Changing a minibinder against a Methylococcus cholesterol transport protein

The target is the cholesterol transport system auxiliary component from Methylococcus, or possibly one domain of it.

Target sequence: MMRRLSWTLMLSLATSACSLLPERPPQPALHDFGAAGAAAPAPWSSVDVDAPEWLRNDRLQYRLLYAKPTELRSYTLDRWIAPPSELLEQRLKAGRSANGYRLHIELQAFEQVFERPGSSHVMIRLRAETPADTETFQFDQPTASPDAAGAVQAFAQAVDRAVAQLRAWRPAN

Starting binder sequence: NNDGSLSSPEKKKLKKEIKKVAEAEMEKLFKLLQKFKELAEKTGSPALAKIAEAIRKAISRLEILHLEMEAAVDKA

This is the structural model for those sequences.
């Protein structure tokens, strides 16, 4: 009861007090995947991550699968500090082994998916390639809240899972 | 429409109204966010920073909500 009244009063005061010309939006929050956990040595000696043009940007992207399944949108106030492919590449370069294989990653999807109103997960799909082998991996992580903050937290968890699975991957020779 | 559904012109009009209201509310929230971010920065107040974060989350939710409402209109 009191919180609803306080919120309504604050909103009312804001609307009556402001004569505004908002010529620039607030600067967005910039996100990364957070601090890396302790990691086992990686089985690769080099890694590069590529992505299609629509993923080579800093946009935090989402899709309303239940309503507009072909439309990819992005949040206004939340961005990655660098394209997700670059963030992932830096994460994977950590712990490289001198005598490991060469790893190429093609990022195929990096988006939040709303399967119904108020419910979402993030999805990362990537193709891992060595000179002798290729495999596609997909990581789905539910978001704790159906918004940008929930997506960022879920992406960090999904990236941790992706790194762990890539480290466990045993490509053919 | 005669069966209680919305006609195509009625759907278009409602979606435009939803978008206009959402844009107006977004503008107000953007200004509040900037004000609380500046105050939190100047004072170092954790309480003001939490309020700014709550406003930022509300903006992100509103960006999604109006699209959900437009989708509901299309199904009416």
């Amino acid at each position: 009861m009191m919180r609803r009244l306080s919120w309504t009063l604050m909103l009312s005061l804001a609307t009556s007090a402001c004569s505004l010309l908002p010529e620039r939006p607030p600067q967005p929050a910039l996100h990364d995947f957070g601090a890396a956990g302790a990691a086992a040595p990686a089985p690769w000696s080099s890694v590069d991550v590529d992505a299609p043009e629509w993923l080579r940007n800093d946009r935090l992207q989402y899709r309303l699968l239940y309503a507009k399944p072909t439309e990819l949108r992005s949040y206004t106030l939340d961005r990655w500090i660098a394209p997700p492919s670059e963030l992932l590449e830096q994460r994977l370069k950590a712990g490289r082994s001198a005598n490991g294989y060469r790893l190429h990653i093609e990022l195929q999807a990096f988006e939040q998916v709303f399967e119904r109103p108020g419910s979402s997960h993030v999805m990362i799909r990537l193709r891992a390639e060595t000179p002798a082998d290729t495999e596609t991996f997909q990581f789905d992580q539910p978001t704790a809240s159906p918004d940008a903050a929930g997506a960022v937290q879920a992406f960090a968890q999904a990236v941790d899972r992706a790194v762990a699975q890539l480290r466990a991957w045993r490509p053919a020779n | 429409n005669n069966d209680g559904s919305l006609s195509s012109p009625e759907k278009k009009k409602l979606k435009k109204e939803i978008k206009k209201v959402a844009e107006a509310e977004m503008e107000k929230l953007f200004k509040l966010l900037q004000k609380f971010k500046e105050l939190a920065e100047k004072t170092g107040s954790p309480a003001l920073a939490k309020i700014a974060e709550a406003i930022r989350k509300a903006i992100s939710r509103l960006e999604i909500l109006h699209l959900e409402m437009e989708a509901a209109v299309d199904k009416a």

Every structure and every effect on binding described here was predicted by computer, not measured.

The first design made the changes Leu33Lys + Glu63Ser in the binder. Leu33, on the first helix, lay against the target's Pro26, and Glu63, on the second, hydrogen-bonded to target Thr76, including its backbone. The pair was predicted to impair binding, and no reliable complex emerged. Serine may be too short to reach Thr76, and a charged lysine may suit proline poorly, but the two effects could not be separated.

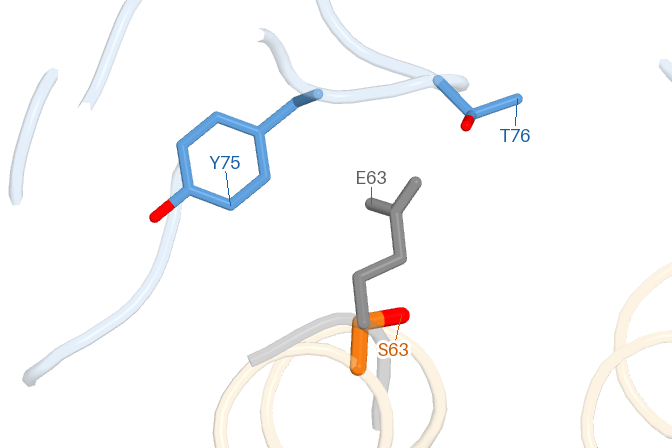
Glu63Ser overlaid on the earlier pose near Tyr75 and Thr76, with the old side chain gray, the new one orange and target residues blue. These views use one predicted model apiece and draw its polar contacts as dashes; the discussion ignores those that don't recur across predictions.

Next came Arg56Trp, again on the starting binder. Arg56, on the second helix, touched the target's Ala29 and Leu77 and formed a salt bridge with its Asp78. The modelled interaction got weaker, and the binder's placement became uncertain. Tryptophan cannot pair with an acid, and its rigid ring may not fit where a flexible arginine did.

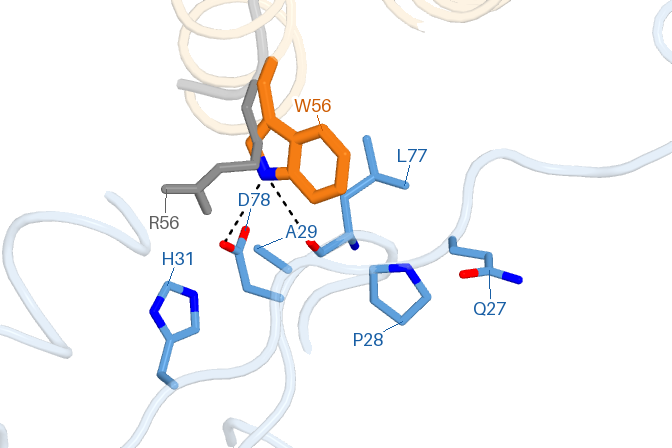
Arg56Trp with target residues including Ala29, Leu77 and Asp78.

In Lys31Tyr + Arg61Leu, the original lysine had no regular partner, and the arginine only grazed the target's Gly118 and Pro146. The result was a predicted loss, with no trustworthy pose. Such faint contacts did not explain it.

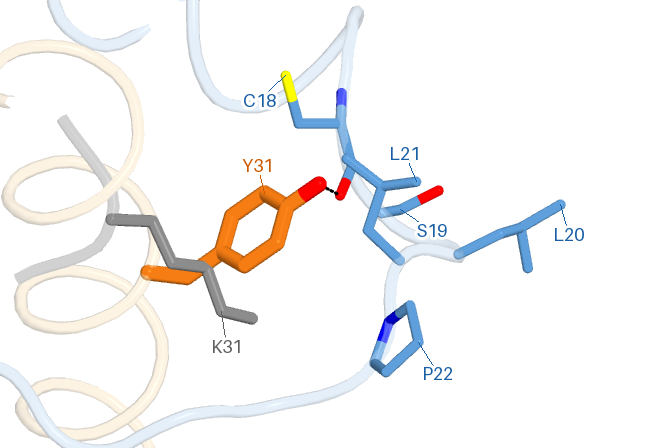
Lys31Tyr near the target stretch from Cys18 to Pro22.

Glu27Asp + Glu68Gln shortened one acid and neutralized another. Glu27 made no lasting target contact, while Glu68 rested on the target's Pro117 and hydrogen-bonded to the backbone of its Gly118. These changes were predicted to impair binding and left the docking unresolved. Glu68 seemed the likelier cause, as it alone had partners to lose.

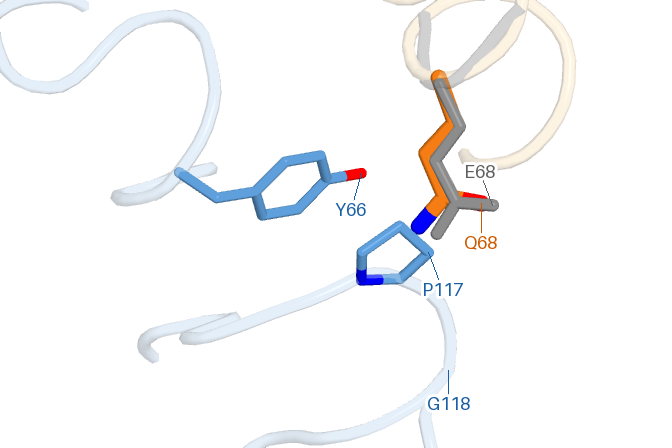
Glu68Gln overlaid on the earlier pose, with target Tyr66, Pro117 and Gly118.

Glu27Gln + Phe30Tyr altered the first helix, where Glu27 was unengaged and Phe30 lay against the target's Pro26 and Leu77. This brought a predicted gain, and it became the working design. Gln27 touched target Glu23 and hydrogen-bonded to its backbone, while Tyr30 kept the old ring's partners and added Pro25. The binder gained other contacts too, though its Ser60 lost a hydrogen bond to target Asp78. Removing a negative charge near Glu23 may have helped, as may extra packing against proline, but neither change was tested alone.

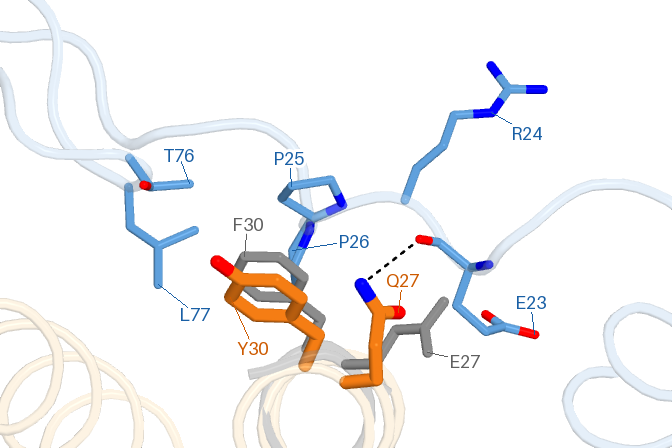
Phe30Tyr and Glu27Gln near target Glu23, Pro25, Pro26 and Leu77, with the old binder overlaid on the new pose.

Thr43Ser + Ala71Lys followed. Thr43 had no steady hold on the target, whereas Ala71 now sat against the target's Ala67. The modelled interaction got much weaker, and no credible arrangement was found. A long, charged lysine may have crowded a spot suited to a methyl group, although a contribution from Ser43 could not be excluded.

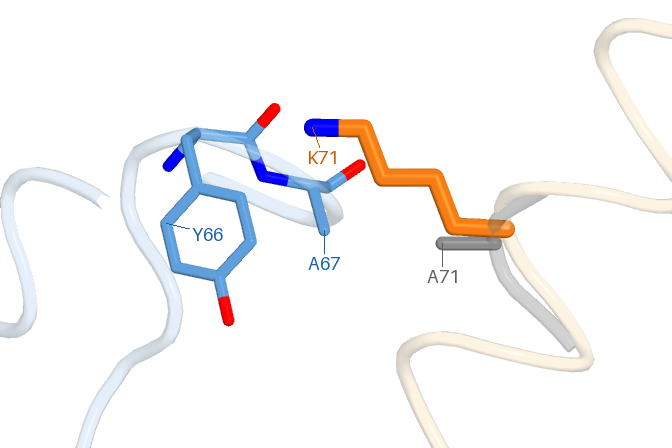
Ala71Lys overlaid on the earlier pose beside target Tyr66 and Ala67.

Gln27His + Tyr30Met replaced the residues touching the target's Glu23 and its Pro25, Pro26 and Leu77, respectively. Predicted binding was about unchanged, so the working design stayed. His27 found no stable partner, Met30 met target Pro26 and Thr76, and the binder shifted, forming a salt bridge from its Glu38 to target Arg24. New contacts perhaps offset lost ones, suggesting that position 30 did not strictly need a ring.

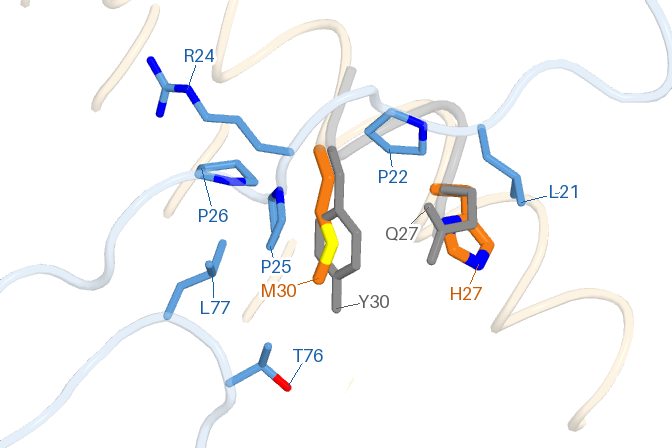
Tyr30Met and Gln27His with target residues including Arg24, Pro25, Pro26, Thr76 and Leu77.

Glu38Leu + Arg61Met exchanged two charged residues for hydrophobic ones. In the working design Glu38 had no consistent contact, and Arg61 merely brushed the target's Gly118, Pro146 and Asp147. A predicted loss followed, with the complex poorly defined. Arginine's positive charge may have been useful near Asp147, though the paired change left that uncertain.

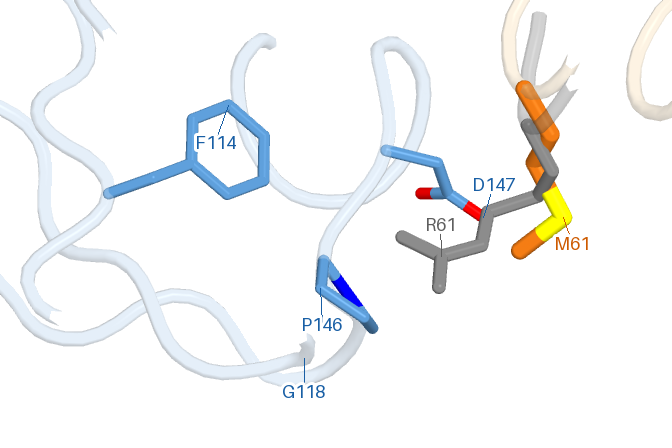
Arg61Met overlaid on the earlier pose, with target Phe114, Gly118, Pro146 and Asp147.

Ala22Val enlarged a first-helix residue that made no regular contact with the target. It was predicted to improve binding greatly and was carried into the working design. Val22 did not engage the target either, but binder Tyr30 now touched target Glu23 and binder Leu67 touched target Lys68, while binder Lys75 lost a hydrogen bond to the backbone of target Tyr66. These small shifts hardly explained so large an effect. Valine may have acted indirectly, by adjusting how the binder's helices packed together.

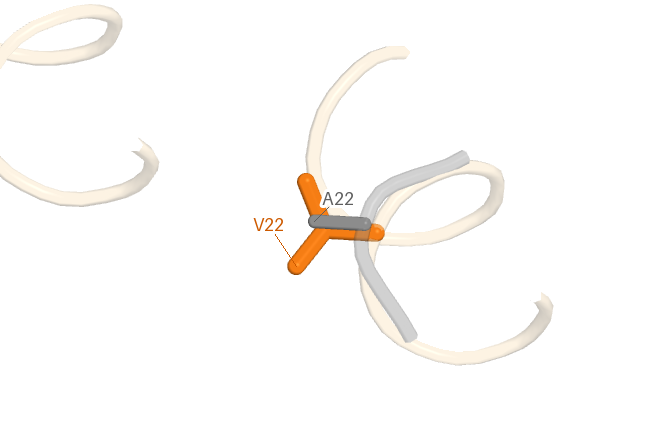
Ala22Val, with no target residue close enough to be drawn.

Phe36Tyr + Ile64Val came next. Phe36 had no steady target partner, while Ile64, on the second helix, nestled against the target's Tyr62, Leu64 and Phe114. The modelled interaction got stronger, and both changes joined the working design. Tyr36 remained unengaged, and Val64 touched target Tyr62, Tyr75 and Phe114. Binder Lys57 gained a hydrogen bond to target Ser145, although Gln27 lost its bond to the target's Glu23 backbone. The smaller valine may have seated the helix better among the aromatic rings, but its share of the gain was not isolated.

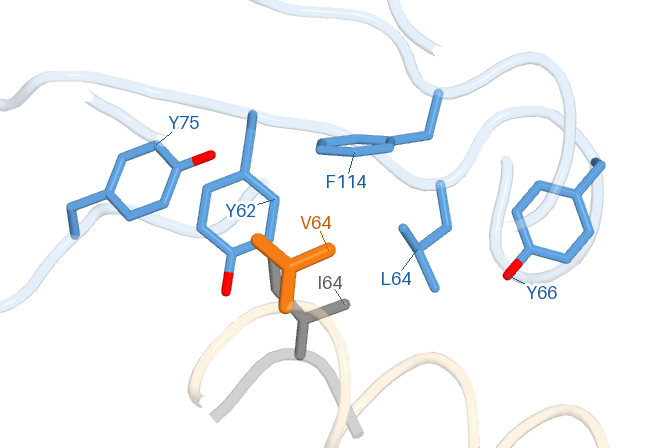
Ile64Val among target Tyr62, Leu64, Tyr66, Tyr75 and Phe114.

Lys57Ser shortened a side chain that hydrogen-bonded to the target's Ser145, formed a salt bridge with Asp147 and lay against Ala149. It made little difference to predicted binding and was not kept. Ser57 only skimmed Asp147 and Ala149. The lysine's bonds were apparently dispensable, perhaps because water competes well for exposed polar groups.

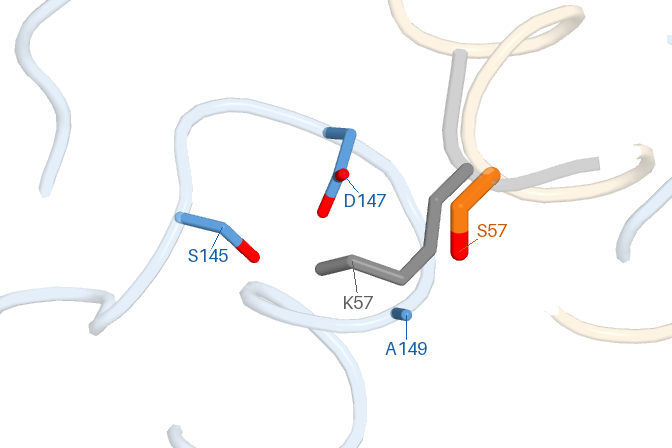
Lys57Ser with target Ser145, Asp147 and Ala149.

Glu68Asn replaced the glutamate that lay against the target's Leu64 and Pro117 and hydrogen-bonded to the Gly118 backbone. The predicted loss was large. Asn68 gave up those contacts and bonded to target Tyr66 instead, and binder Lys57 let go of target Ser145 and Asp147. Asparagine is both shorter and uncharged, and either difference might have cost it the hold on Gly118.

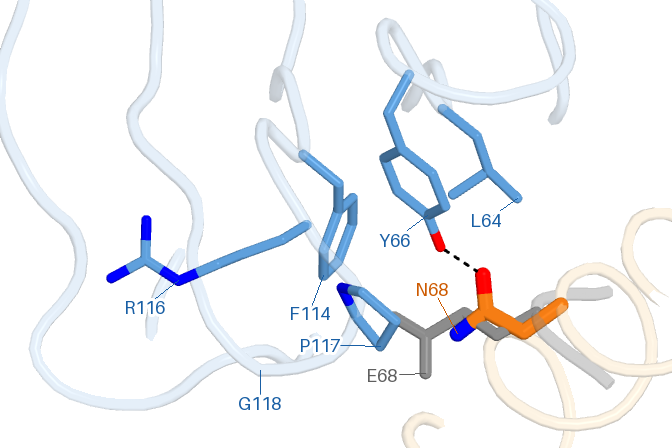
Glu68Asn with target residues including Leu64, Tyr66, Pro117 and Gly118.

Ile59Val trimmed a second-helix residue resting on the target's Leu77. The modelled interaction stayed about as strong, and the working design kept isoleucine. Val59 still reached Leu77, and a few contacts appeared elsewhere, including a salt bridge from binder Asp74 to target Lys68. Either branched hydrophobic side chain seemed sufficient here.

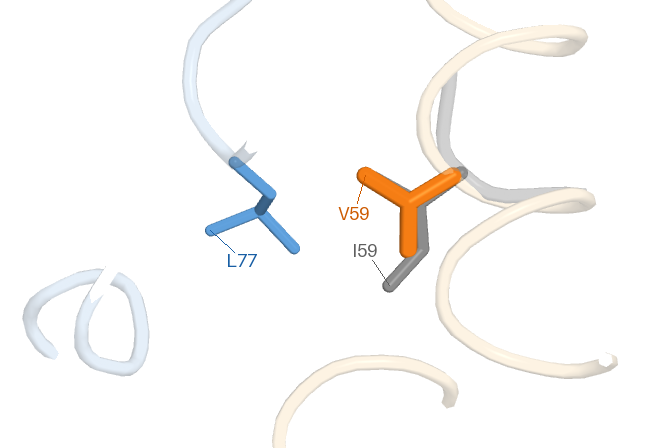
Ile59Val beside target Leu77.

Glu63Tyr put a ring in place of the glutamate that lay against target Thr76 and hydrogen-bonded to it. The change was predicted to impair binding severely, and the binder found no dependable position. Together with the earlier serine design, this suggested that the Thr76 bonds needed glutamate's particular reach and carboxylate, which neither a small nor a bulky hydroxyl-bearing residue could supply.

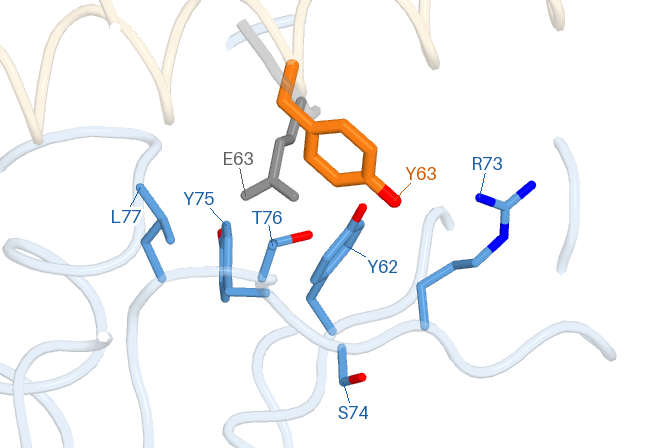
Glu63Tyr overlaid on the earlier pose, with target residues including Tyr75, Thr76 and Leu77.

In Tyr30Trp + Lys31Asn, the tyrosine had covered the target's Pro25, Pro26 and Leu77, and the lysine had made glancing contact with its Glu23. There was no clear predicted gain or loss, and neither change was adopted. Trp30 kept the prolines but lost Leu77, while Asn31 reached target Leu21 and Pro22. This loop again appeared to accept different ways of packing.

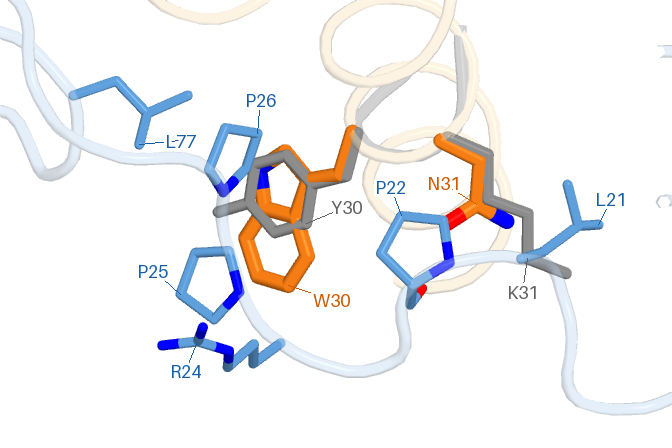
Tyr30Trp and Lys31Asn near target Leu21, Pro22, Pro25, Pro26 and Leu77, with the old binder overlaid on the new pose.

Glu68Gln was then made on its own, at the residue touching the target's Leu64, Pro117 and Gly118 backbone. The modelled interaction became far weaker. Gln68 kept the packing, but its hydrogen bond moved to the Pro117 backbone. Lys57 again lost its bonds, though Lys57Ser had suggested that this mattered little. Because glutamine is nearly the size of glutamate, length alone was evidently not enough. The charged carboxylate and its bond to Gly118 were probably what both amides lacked.

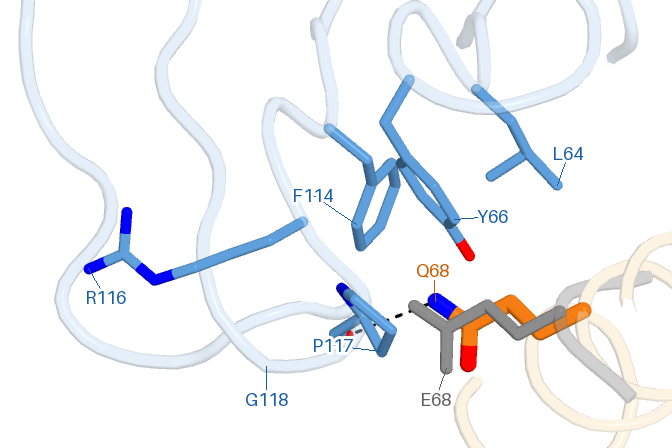
Glu68Gln with target residues including Leu64, Arg116, Pro117 and Gly118.

Arg61Ala + Glu70Asp shortened an arginine now lying against the target's Pro146 and a glutamate at the fringe of its Lys68. The outcome was a large predicted loss, with no convincing bound structure. Every design that replaced Arg61 had fared worse, hinting that it mattered more than its light contacts implied, although each had also carried a second change.

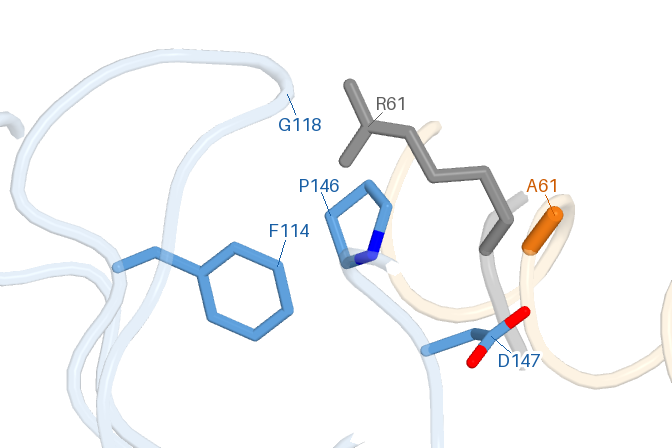
Arg61Ala with target Phe114, Gly118, Pro146 and Asp147.

The best design overall was therefore the working design carrying Ala22Val + Glu27Gln + Phe30Tyr + Phe36Tyr + Ile64Val. It was predicted to bind far better than the starting binder, with a confidently modelled interface.

Final binder sequence: NNDGSLSSPEKKKLKKEIKKVVEAEMQKLYKLLQKYKELAEKTGSPALAKIAEAIRKAISRLEVLHLEMEAAVDKA

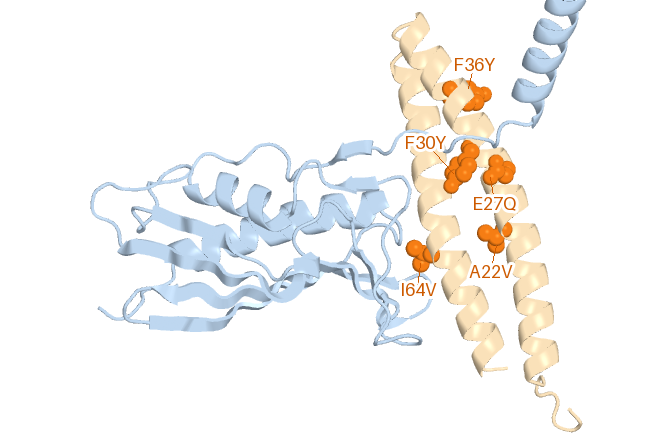
The final complex, with the target pale blue, the binder pale orange and side chains that differ from the start shown as orange spheres.

For this target, the predictions favored a second helix anchored by Glu63, bonded to target Thr76, and Glu68, bonded to the target's Gly118 backbone. Between them, they favored a compact hydrophobic residue at binder position 64 against target Tyr62, Tyr75 and Phe114, with isoleucine or valine at 59 against target Leu77. On the first helix, a sizeable hydrophobic or aromatic residue at 30 covered target Pro26, assisted by Leu33, and valine was strongly preferred to alanine at 22 despite making no steady target contact. Binder position 57 tolerated serine. The changes to avoid were replacing either anchoring glutamate, even with glutamine at 68, and putting tryptophan in place of Arg56. On the less certain evidence of paired changes, the predictions also favored a neutral residue at 27, arginine at 61 and a small side chain at 71.